Mutations in a nanobody designed against a Natrialbaceae response regulator

The target is a receiver box response regulator from Natrialbaceae, possibly a single domain of it: MQVLVAEDDEHINEMLVYRLETAGYDVISFQNGDECWEYLKDTDEPPDALLLDVMMPGMDGFDVLRRLREYDFDPEPAVIIVSGRGLEQDVLTGFDLGVDDYVTKPFSPSEVVARLRRILQ

The starting nanobody, numbered sequentially along its chain, is: QVQLVESGGGLVQPGGSLRLSCAASGFKFNKHAMNWVRQPPGKGLEWVSAIARRGITTYYADSVEGRFTIIRDNDKKMVYLQMTSLKTEDTAVYYCARVTVLSYFSGTALFDPEGQGTQVTVSS

The two are predicted to dock like this:
């Protein structure tokens, strides 16, 4: 299974990639939403899941999610939003845009792996 | 034509339980998160619970967390709200909705009920 990570913080990004690879996933990562979206548009094989940070320079995680769902991949990738924005309205915006899970920072890498396994099983 | 039909409301005593149902039609149900919202007597709408499109992840208002459970069945196009430990403060008309999101850009809560709702009355 392939997982895409989009996270602008280099330390968090590297930590997530390491833990997901150790859990047996193939990982591709980006530090901004524009590069993430260009990859998704061009790929013949979309990832099985995405971990998207909301707050990124340029295209934010909500914009990537909106475009991904409008692009209507078949099968559709699962999406987990990972964000420091935990306000009720932010979570509900994610749900409205079609997120499968919303995880607020701070989080443990083990929690993210467990949530991903629940969604992909 | 989008339709959301709520049912299962009634009169219960404090501490009681009810299960609300919402039958959906006229849209691709499995593409949408679903919500329960409620309108207490003489008050505006308040958000109660949400469930993500795949039905795995749920989110609750603080006032109901631990007492209410949202469930969906995408094959039957149904949403449920299992309510337990009901309080008089839970008295309201309950609606299911596809969208209850405050505008991401404006911060204004916008919600128009699409169905009739179902009355829940918690009274001694």
């Amino acid at each position: 299974m392939q997982v895409l990570v989009a996270e602008d913080d280099e330390h968090i990004n590297e930590m997530l990639v390491y833990r997901l690879e150790t859990a047996g996933y193939d990982v591709i990562s980006f530090q901004n939403g524009d590069e993430c979206w260009e990859y998704l548009k061009d790929t013949d094989e979309p990832p099985d899941a995405l971990l998207l940070d909301v707050m990124m320079p340029g295209m934010d995680g909500f914009d990537v999610l909106r475009r991904l769902r409008e692009y209507d991949f078949d099968p559709e990738p699962a999406v987990i939003i990972v964000s420091g924005r935990g306000l009720e309205q932010d979570v509900l915006t994610g749900f409205d845009l079609g997120v499968d899970d919303y995880v607020t920072k701070p989080f443990s890498p083990s929690e993210v792996v467990a949530r991903l396994r629940r969604i992909l099983q | 034509q989008v339709q959301l039909v709520e049912s299962g409301g009634g009169l219960v005593q404090p501490g009681g339980s009810l299960r609300l149902s919402c039958a959906a039609s006229g849209f691709k149900f499995n593409k949408h998160a679903m919500n329960w919202v409620r309108q207490p007597p003489g008050k505006g709408l308040e958000w109660v619970s949400a469930i993500a499109r795949r039905g795995i992840t749920t989110y609750y208002a603080d006032s109901v967390e631990g007492r209410f459970t949202i469930i969906r069945d995408n094959d039957k196009k149904m949403v449920y709200l299992q309510m337990t430990s009901l309080k008089t403060e839970d008295t309201a008309v309950y609606y299911c909705a596809r969208v209850t999101v405050l505008s991401y850009f404006s911060g204004t809560a916008l919600f128009d009920p699409e169905g009739q709702g179902t009355q829940v009355t918690v009274s001694s």

All structures and outcomes here come from computation, and none has been measured in the laboratory.

Step 1. Q: Describe the change in predicted affinity resulting from the binder mutation R53W. A: Predicted affinity rises. In the starting design, the binder's R53, in CDR2, forms a salt bridge with target E76 but also lies against the positively charged target R69. Tryptophan gives up the salt bridge, rests against both residues, and hydrogen-bonds to target D100 and the backbone of target G98. A broad, neutral ring probably suits this patch of mixed charge because it covers the surface without repelling R69. This design becomes the reference, the best so far, on which further mutations are made and judged.

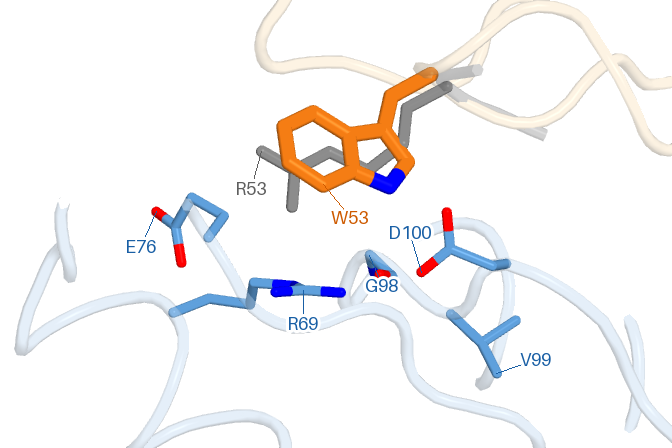
R53W is shown beside target R69, E76, G98 and D100, with the old side chain in gray, the new one in orange and target residues in blue. In every panel, a dashed line is a polar contact in that particular model; a bond that most other predictions lack is treated as absent in the text.

Step 2. Q: Should K28T and A109I go into the affinity-maturation round together? A: Yes; the pair is predicted to boost binding. Binder position 28 makes no lasting contact as either lysine or threonine. In CDR3, the binder's A109 has no regular partner either, whereas isoleucine reaches the target helix at Q89 and L92. The added nonpolar packing is the likelier source of the gain, although neither mutation is tested alone. Both enter the reference.

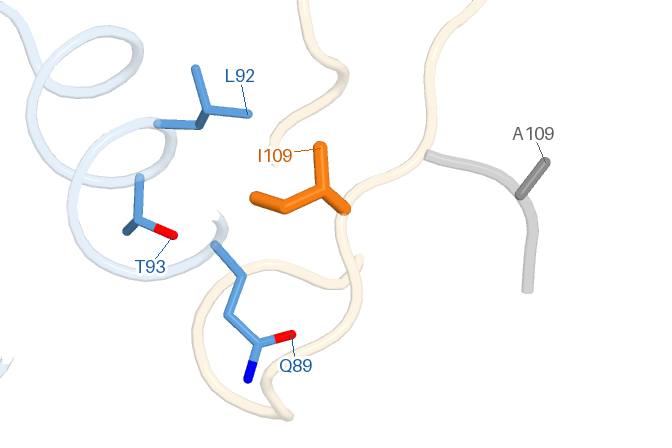
A109I is shown near target Q89, L92 and T93, with the old binder laid onto the new pose.

Step 3. Q: Indicate whether G107S raises, lowers, or preserves binding to the target. A: It roughly preserves predicted binding. The binder's G107 hydrogen-bonds through its backbone to target Q89, while serine only grazes that residue. Elsewhere, binder A52 gains contact with target D100, so the small changes may offset each other. The reference keeps G107.

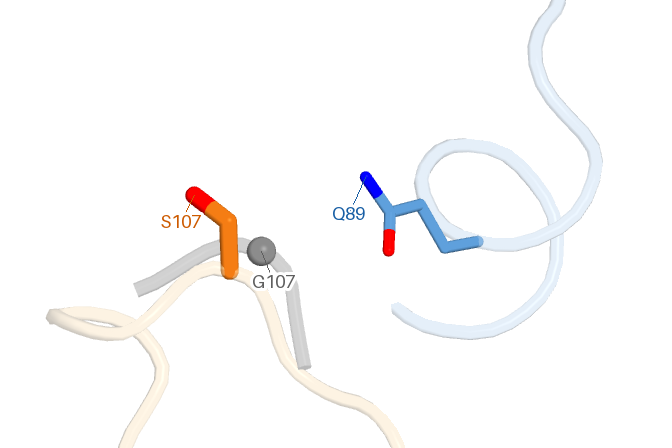
G107S is shown beside target Q89.

Step 4. Q: What is your best estimate of whether F105S strengthens, weakens or preserves binding? A: Binding stays about the same, by this prediction. The binder's F105 only brushes target D63, which suggests that its ring contributes little. With serine, the backbone at this position hydrogen-bonds to target R85. Binder V101 also gains contact with target T93, while binder K31 loses its salt bridge to target E76. The mutation is not carried forward.

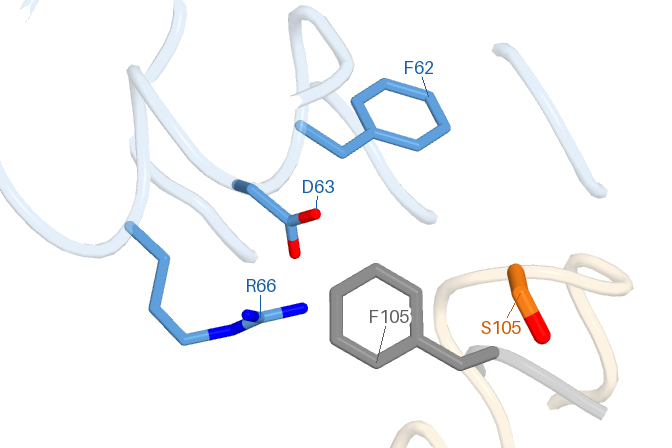
F105S is shown near target F62, D63 and R66.

Step 5. Q: How does predicted affinity change with S106T? A: It holds about steady. Neither serine nor threonine at this CDR3 position engages the target consistently, so the extra methyl group presumably has nothing to pack against or disturb. The reference is unchanged.

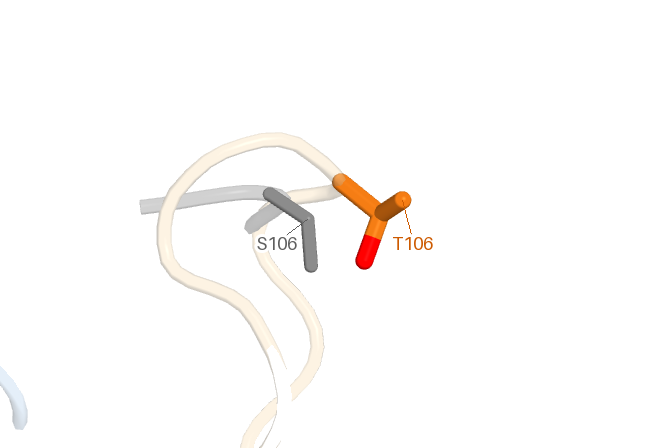
S106T is shown with no target residue close enough to be drawn.

Step 6. Q: Should Y104L go into the affinity-maturation round? A: No; it is predicted to undermine binding. In the reference, Y104 of the binder's CDR3 lies against T93 and L97 on a target helix. Leucine holds neither contact. It is hydrophobic but shorter and branched, and probably cannot span the surface that the flat aromatic side chain covers. The reference keeps Y104.

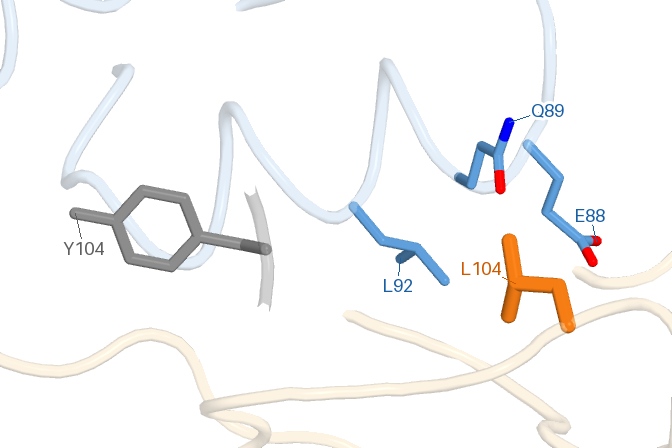
Y104L is shown with target E88, Q89 and L92, with the old binder laid onto the new pose.

Step 7. Q: Indicate whether Y104F raises, lowers, or preserves binding to the target. A: It lowers predicted binding. Phenylalanine retains the ring and the contact with target T93, but loses target L97. Together with the leucine result, this suggests that the position needs the full reach of tyrosine, hydroxyl included, even though no hydrogen bond to the target is evident for that group. Tyrosine stays.

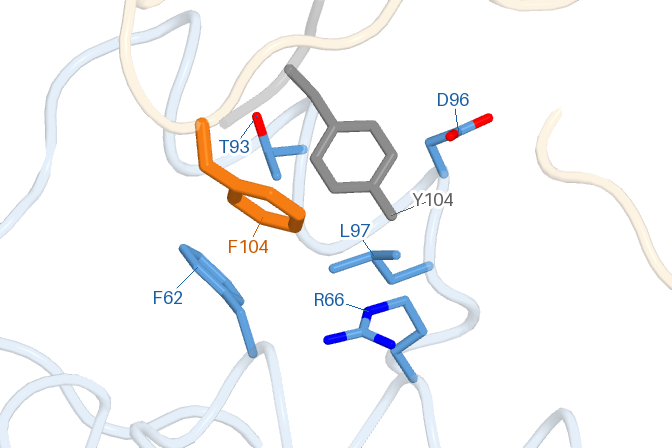
Y104F is shown among target F62, R66, T93, D96 and L97.

Step 8. Q: Could you estimate whether K31R with W53R strengthens, weakens or preserves binding? A: The pair weakens it greatly, by this prediction. In the reference, binder K31 forms salt bridges with target D72 and E76, while binder W53 covers target R69, E76 and G98 and hydrogen-bonds to G98 and D100. The double mutant cannot be placed reliably on the target, so its contacts are unknown. Undoing step 1 plausibly contributes, but the share due to K31R cannot be separated. Neither mutation is kept.

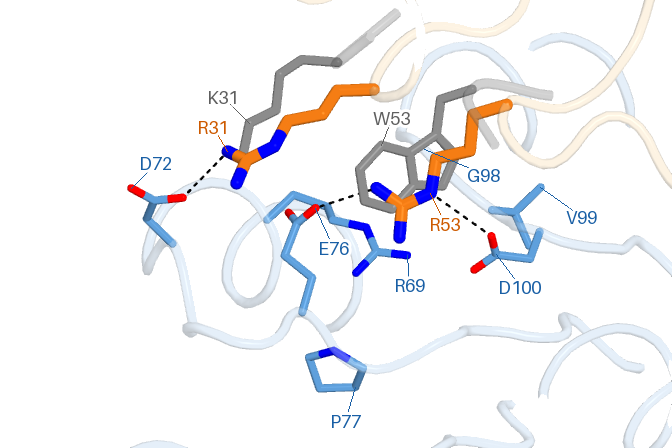
W53R and K31R are shown near target R69, D72, E76, G98 and D100.

Step 9. Q: Describe the change in predicted affinity resulting from L110R. A: Predicted affinity rises sharply. Neither leucine nor arginine at this CDR3 position has a steady partner on the target. Nearby, binder V101 gains contact with target T93 and the backbone of binder F105 bonds to target R85, while binder K31 loses its salt bridge to target E76. The same shifts bring no benefit in step 4, so the contacts do not explain this gain. An effect on loop shape or a long-range attraction to the acidic target is possible. L110R joins the reference.

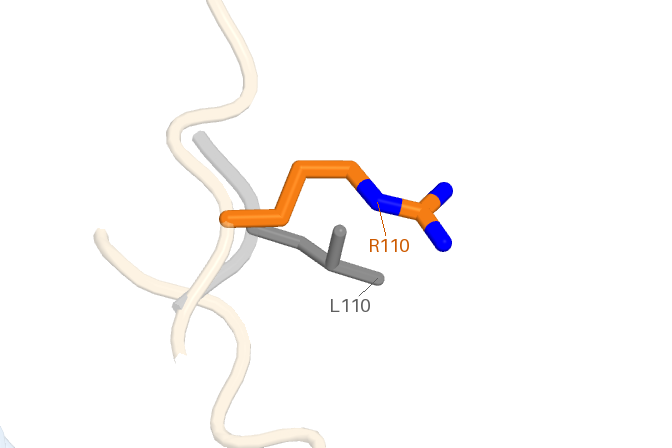
L110R is shown with no target residue near enough to appear.

Step 10. Q: Does I51Y belong in the affinity-maturation round? A: No; it is expected to undermine binding severely. The binder's I51 only skims target F95, and tyrosine makes no stable contact at all. The losses appear elsewhere, as binder Y59 parts from target E88 and L92, and binder V101 from target T93. This isoleucine usually points into a nanobody's core, so a bulkier residue may distort the binding surface from beneath. The reference keeps I51.

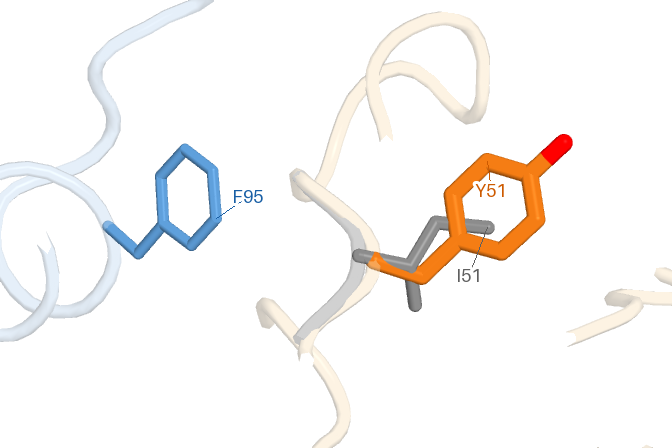
I51Y is shown beside target F95.

Step 11. Q: Indicate whether N35K with T57H raises, lowers, or preserves binding. A: The pair lowers predicted binding by a wide margin. The binder's N35 lies just within reach of target L92, while its T57 hydrogen-bonds to the backbone of target D100 and rests against target D101. No trustworthy arrangement of the mutant complex emerges. Lysine might bury a charge near a hydrophobic patch, and histidine might break the hydrogen bond, but neither can be singled out. Both are dropped.

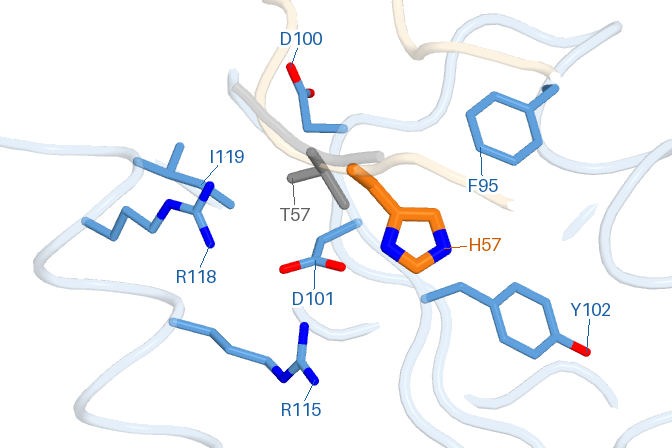
T57H is shown near target F95, D100, D101 and R118.

Step 12. Q: By your best estimate, does T57I strengthen, weaken or preserve binding? A: It weakens predicted binding greatly. Isoleucine touches target F95, D100 and D101, but has no hydroxyl to bond with the D100 backbone. Binder V101 and F105 also lose their contacts with target T93 and R85, although binder K31 regains its salt bridge to target E76. More nonpolar contact apparently cannot replace a well-placed hydrogen bond. The reference is unchanged.

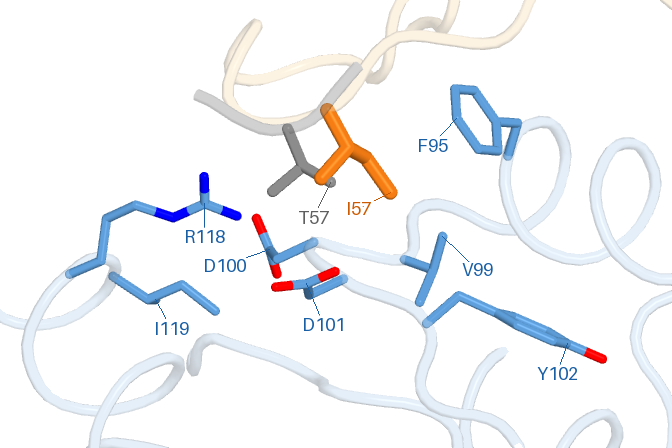
T57I is shown among target F95, D100, D101, R118 and I119.

Step 13. Q: What happens to predicted affinity with T57V? A: It falls. Valine has nearly the shape of threonine, with a methyl in place of the hydroxyl. It sits against target D100 and D101 without the hydrogen bond, and neighboring binder I56 loses contact with target I119. This close comparison points to the hydroxyl as the useful feature, and the larger loss with isoleucine may reflect an added cost of bulk. T57 stays.

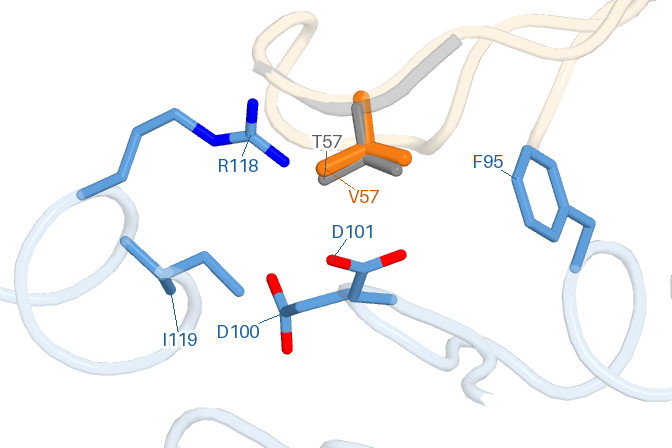
T57V is shown beside target F95, D100, D101 and I119.

Step 14. Q: Should W53R alone go into the affinity-maturation round? A: No; it is predicted to weaken binding substantially. Arginine restores the salt bridge to target E76, but again puts a positive charge beside target R69 and loses the hydrogen bond to the backbone of target G98. Farther away, binder Y59 and F111 both lose contact with target L92. As in step 1, the salt bridge seems worth less than the fit of an uncharged ring. The reference keeps W53.

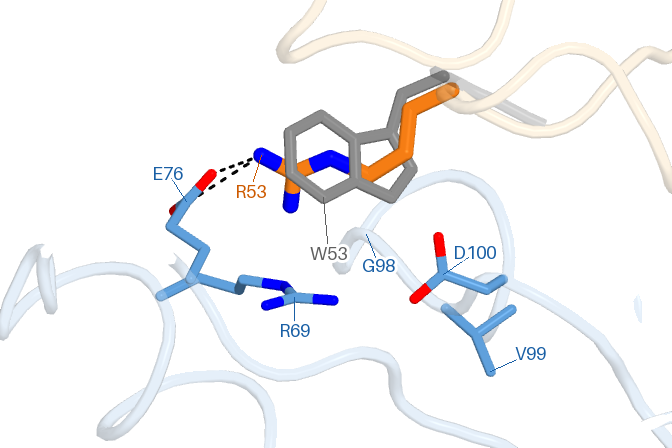
W53R is shown beside target R69, E76, G98 and D100.

Step 15. Q: Indicate whether A33S raises, lowers, or preserves binding to the target. A: It lowers predicted binding steeply. The binder's A33, in CDR1, is one of several alanines surrounding target F95. Serine keeps that contact and adds a hydrogen bond to the F95 backbone, while binder Y59 loses target L92. Burying a hydroxyl in this snug, nonpolar site may cost more in lost hydration and disturbed packing than the bond returns. A33 is retained.

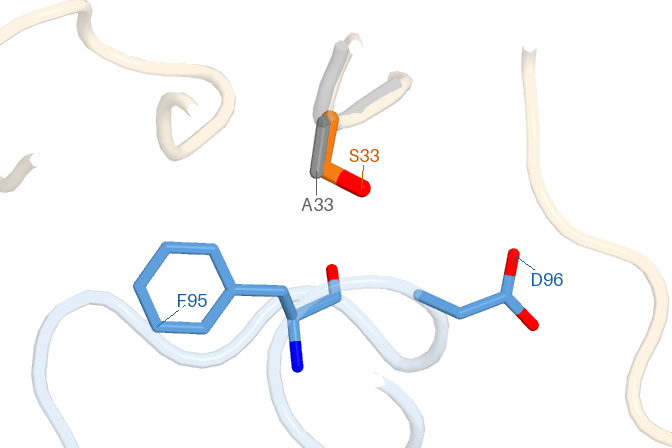
A33S is shown beside target F95 and D96.

Step 16. Q: Could you estimate whether T57V with Y104F strengthens, weakens or preserves binding? A: The pair weakens it greatly, by this prediction. In the reference, binder T57 engages target D100 and D101, and binder Y104 engages target T93 and L97. The double mutant has no dependable modelled position, so its contacts cannot be read. Each mutation is unfavorable alone, and removing both hydroxyls probably loosens two separate parts of the interface at once. Neither is adopted.

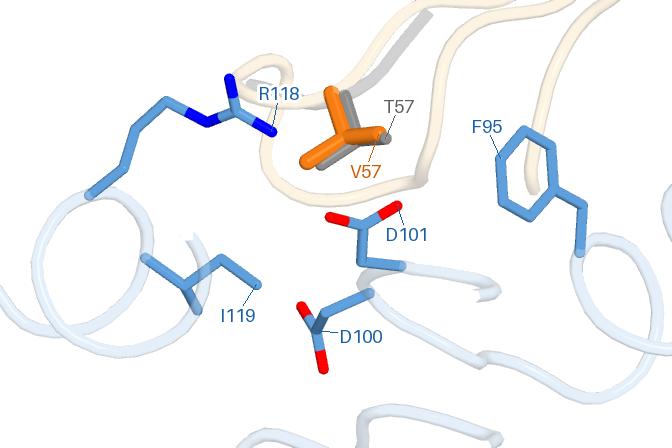
T57V is shown near target F95, D100, D101 and R118.

Step 17. Q: Describe the change in predicted affinity resulting from A52R. A: Predicted affinity falls sharply. The binder's A52 sits directly against target F95. With arginine, the modelled complex is too uncertain to interpret, but a long, charged side chain is unlikely to fit where a methyl group meets an aromatic ring. The reference keeps A52.

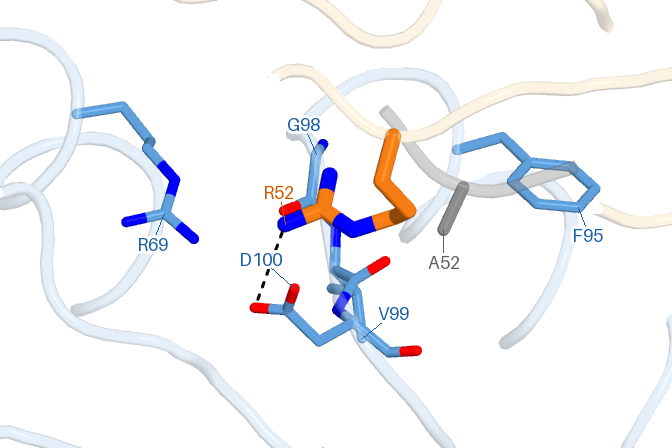
A52R is shown near target R69, F95, G98 and D100.

The best design overall is the reference from step 9, which carries K28T, R53W, A109I and L110R and is predicted to bind far better than the starting nanobody: QVQLVESGGGLVQPGGSLRLSCAASGFTFNKHAMNWVRQPPGKGLEWVSAIAWRGITTYYADSVEGRFTIIRDNDKKMVYLQMTSLKTEDTAVYYCARVTVLSYFSGTIRFDPEGQGTQVTVSS

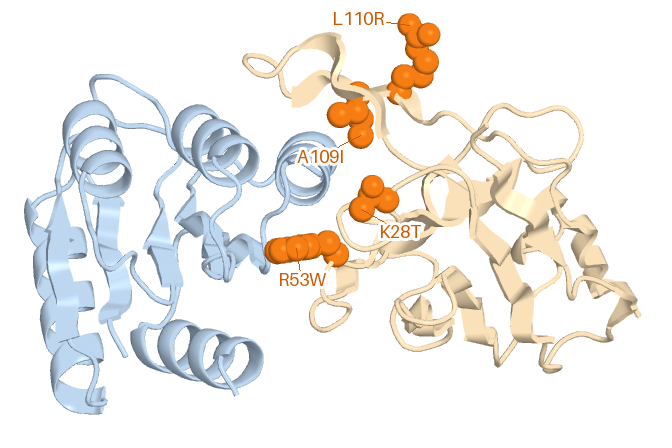
The final complex is shown with the target in pale blue, the binder in pale orange and the side chains that differ from the start as orange spheres.

The predictions favor a binder that fits closely around the target helix bearing L92 and F95. Target F95 is met by binder A33, A50, A52 and Y59, with small, nonpolar side chains preferred at 33 and 52. Target L92 is covered by the binder's larger W47, Y59, I109 and F111. Farther along the helix, target T93 and L97 are better served by tyrosine at binder position 104 than by leucine or phenylalanine.

Against the target's loops, the predictions favor tryptophan at binder position 53, beside target R69 and E76, and threonine at 57, where its hydroxyl can reach the backbone of target D100. Binder K31 and R54 supply salt bridges to target D72 and D100, though neither is tested alone. Arginine is strongly favored over leucine at binder position 110 for reasons the contacts leave open, and positions 105 to 107 tolerate the mutations tried. The changes to avoid in the binder are a positive charge at 53, loss of the hydroxyl at 57 or 104, added bulk at 51 or 52, and a polar group at 33, even one that gains a hydrogen bond.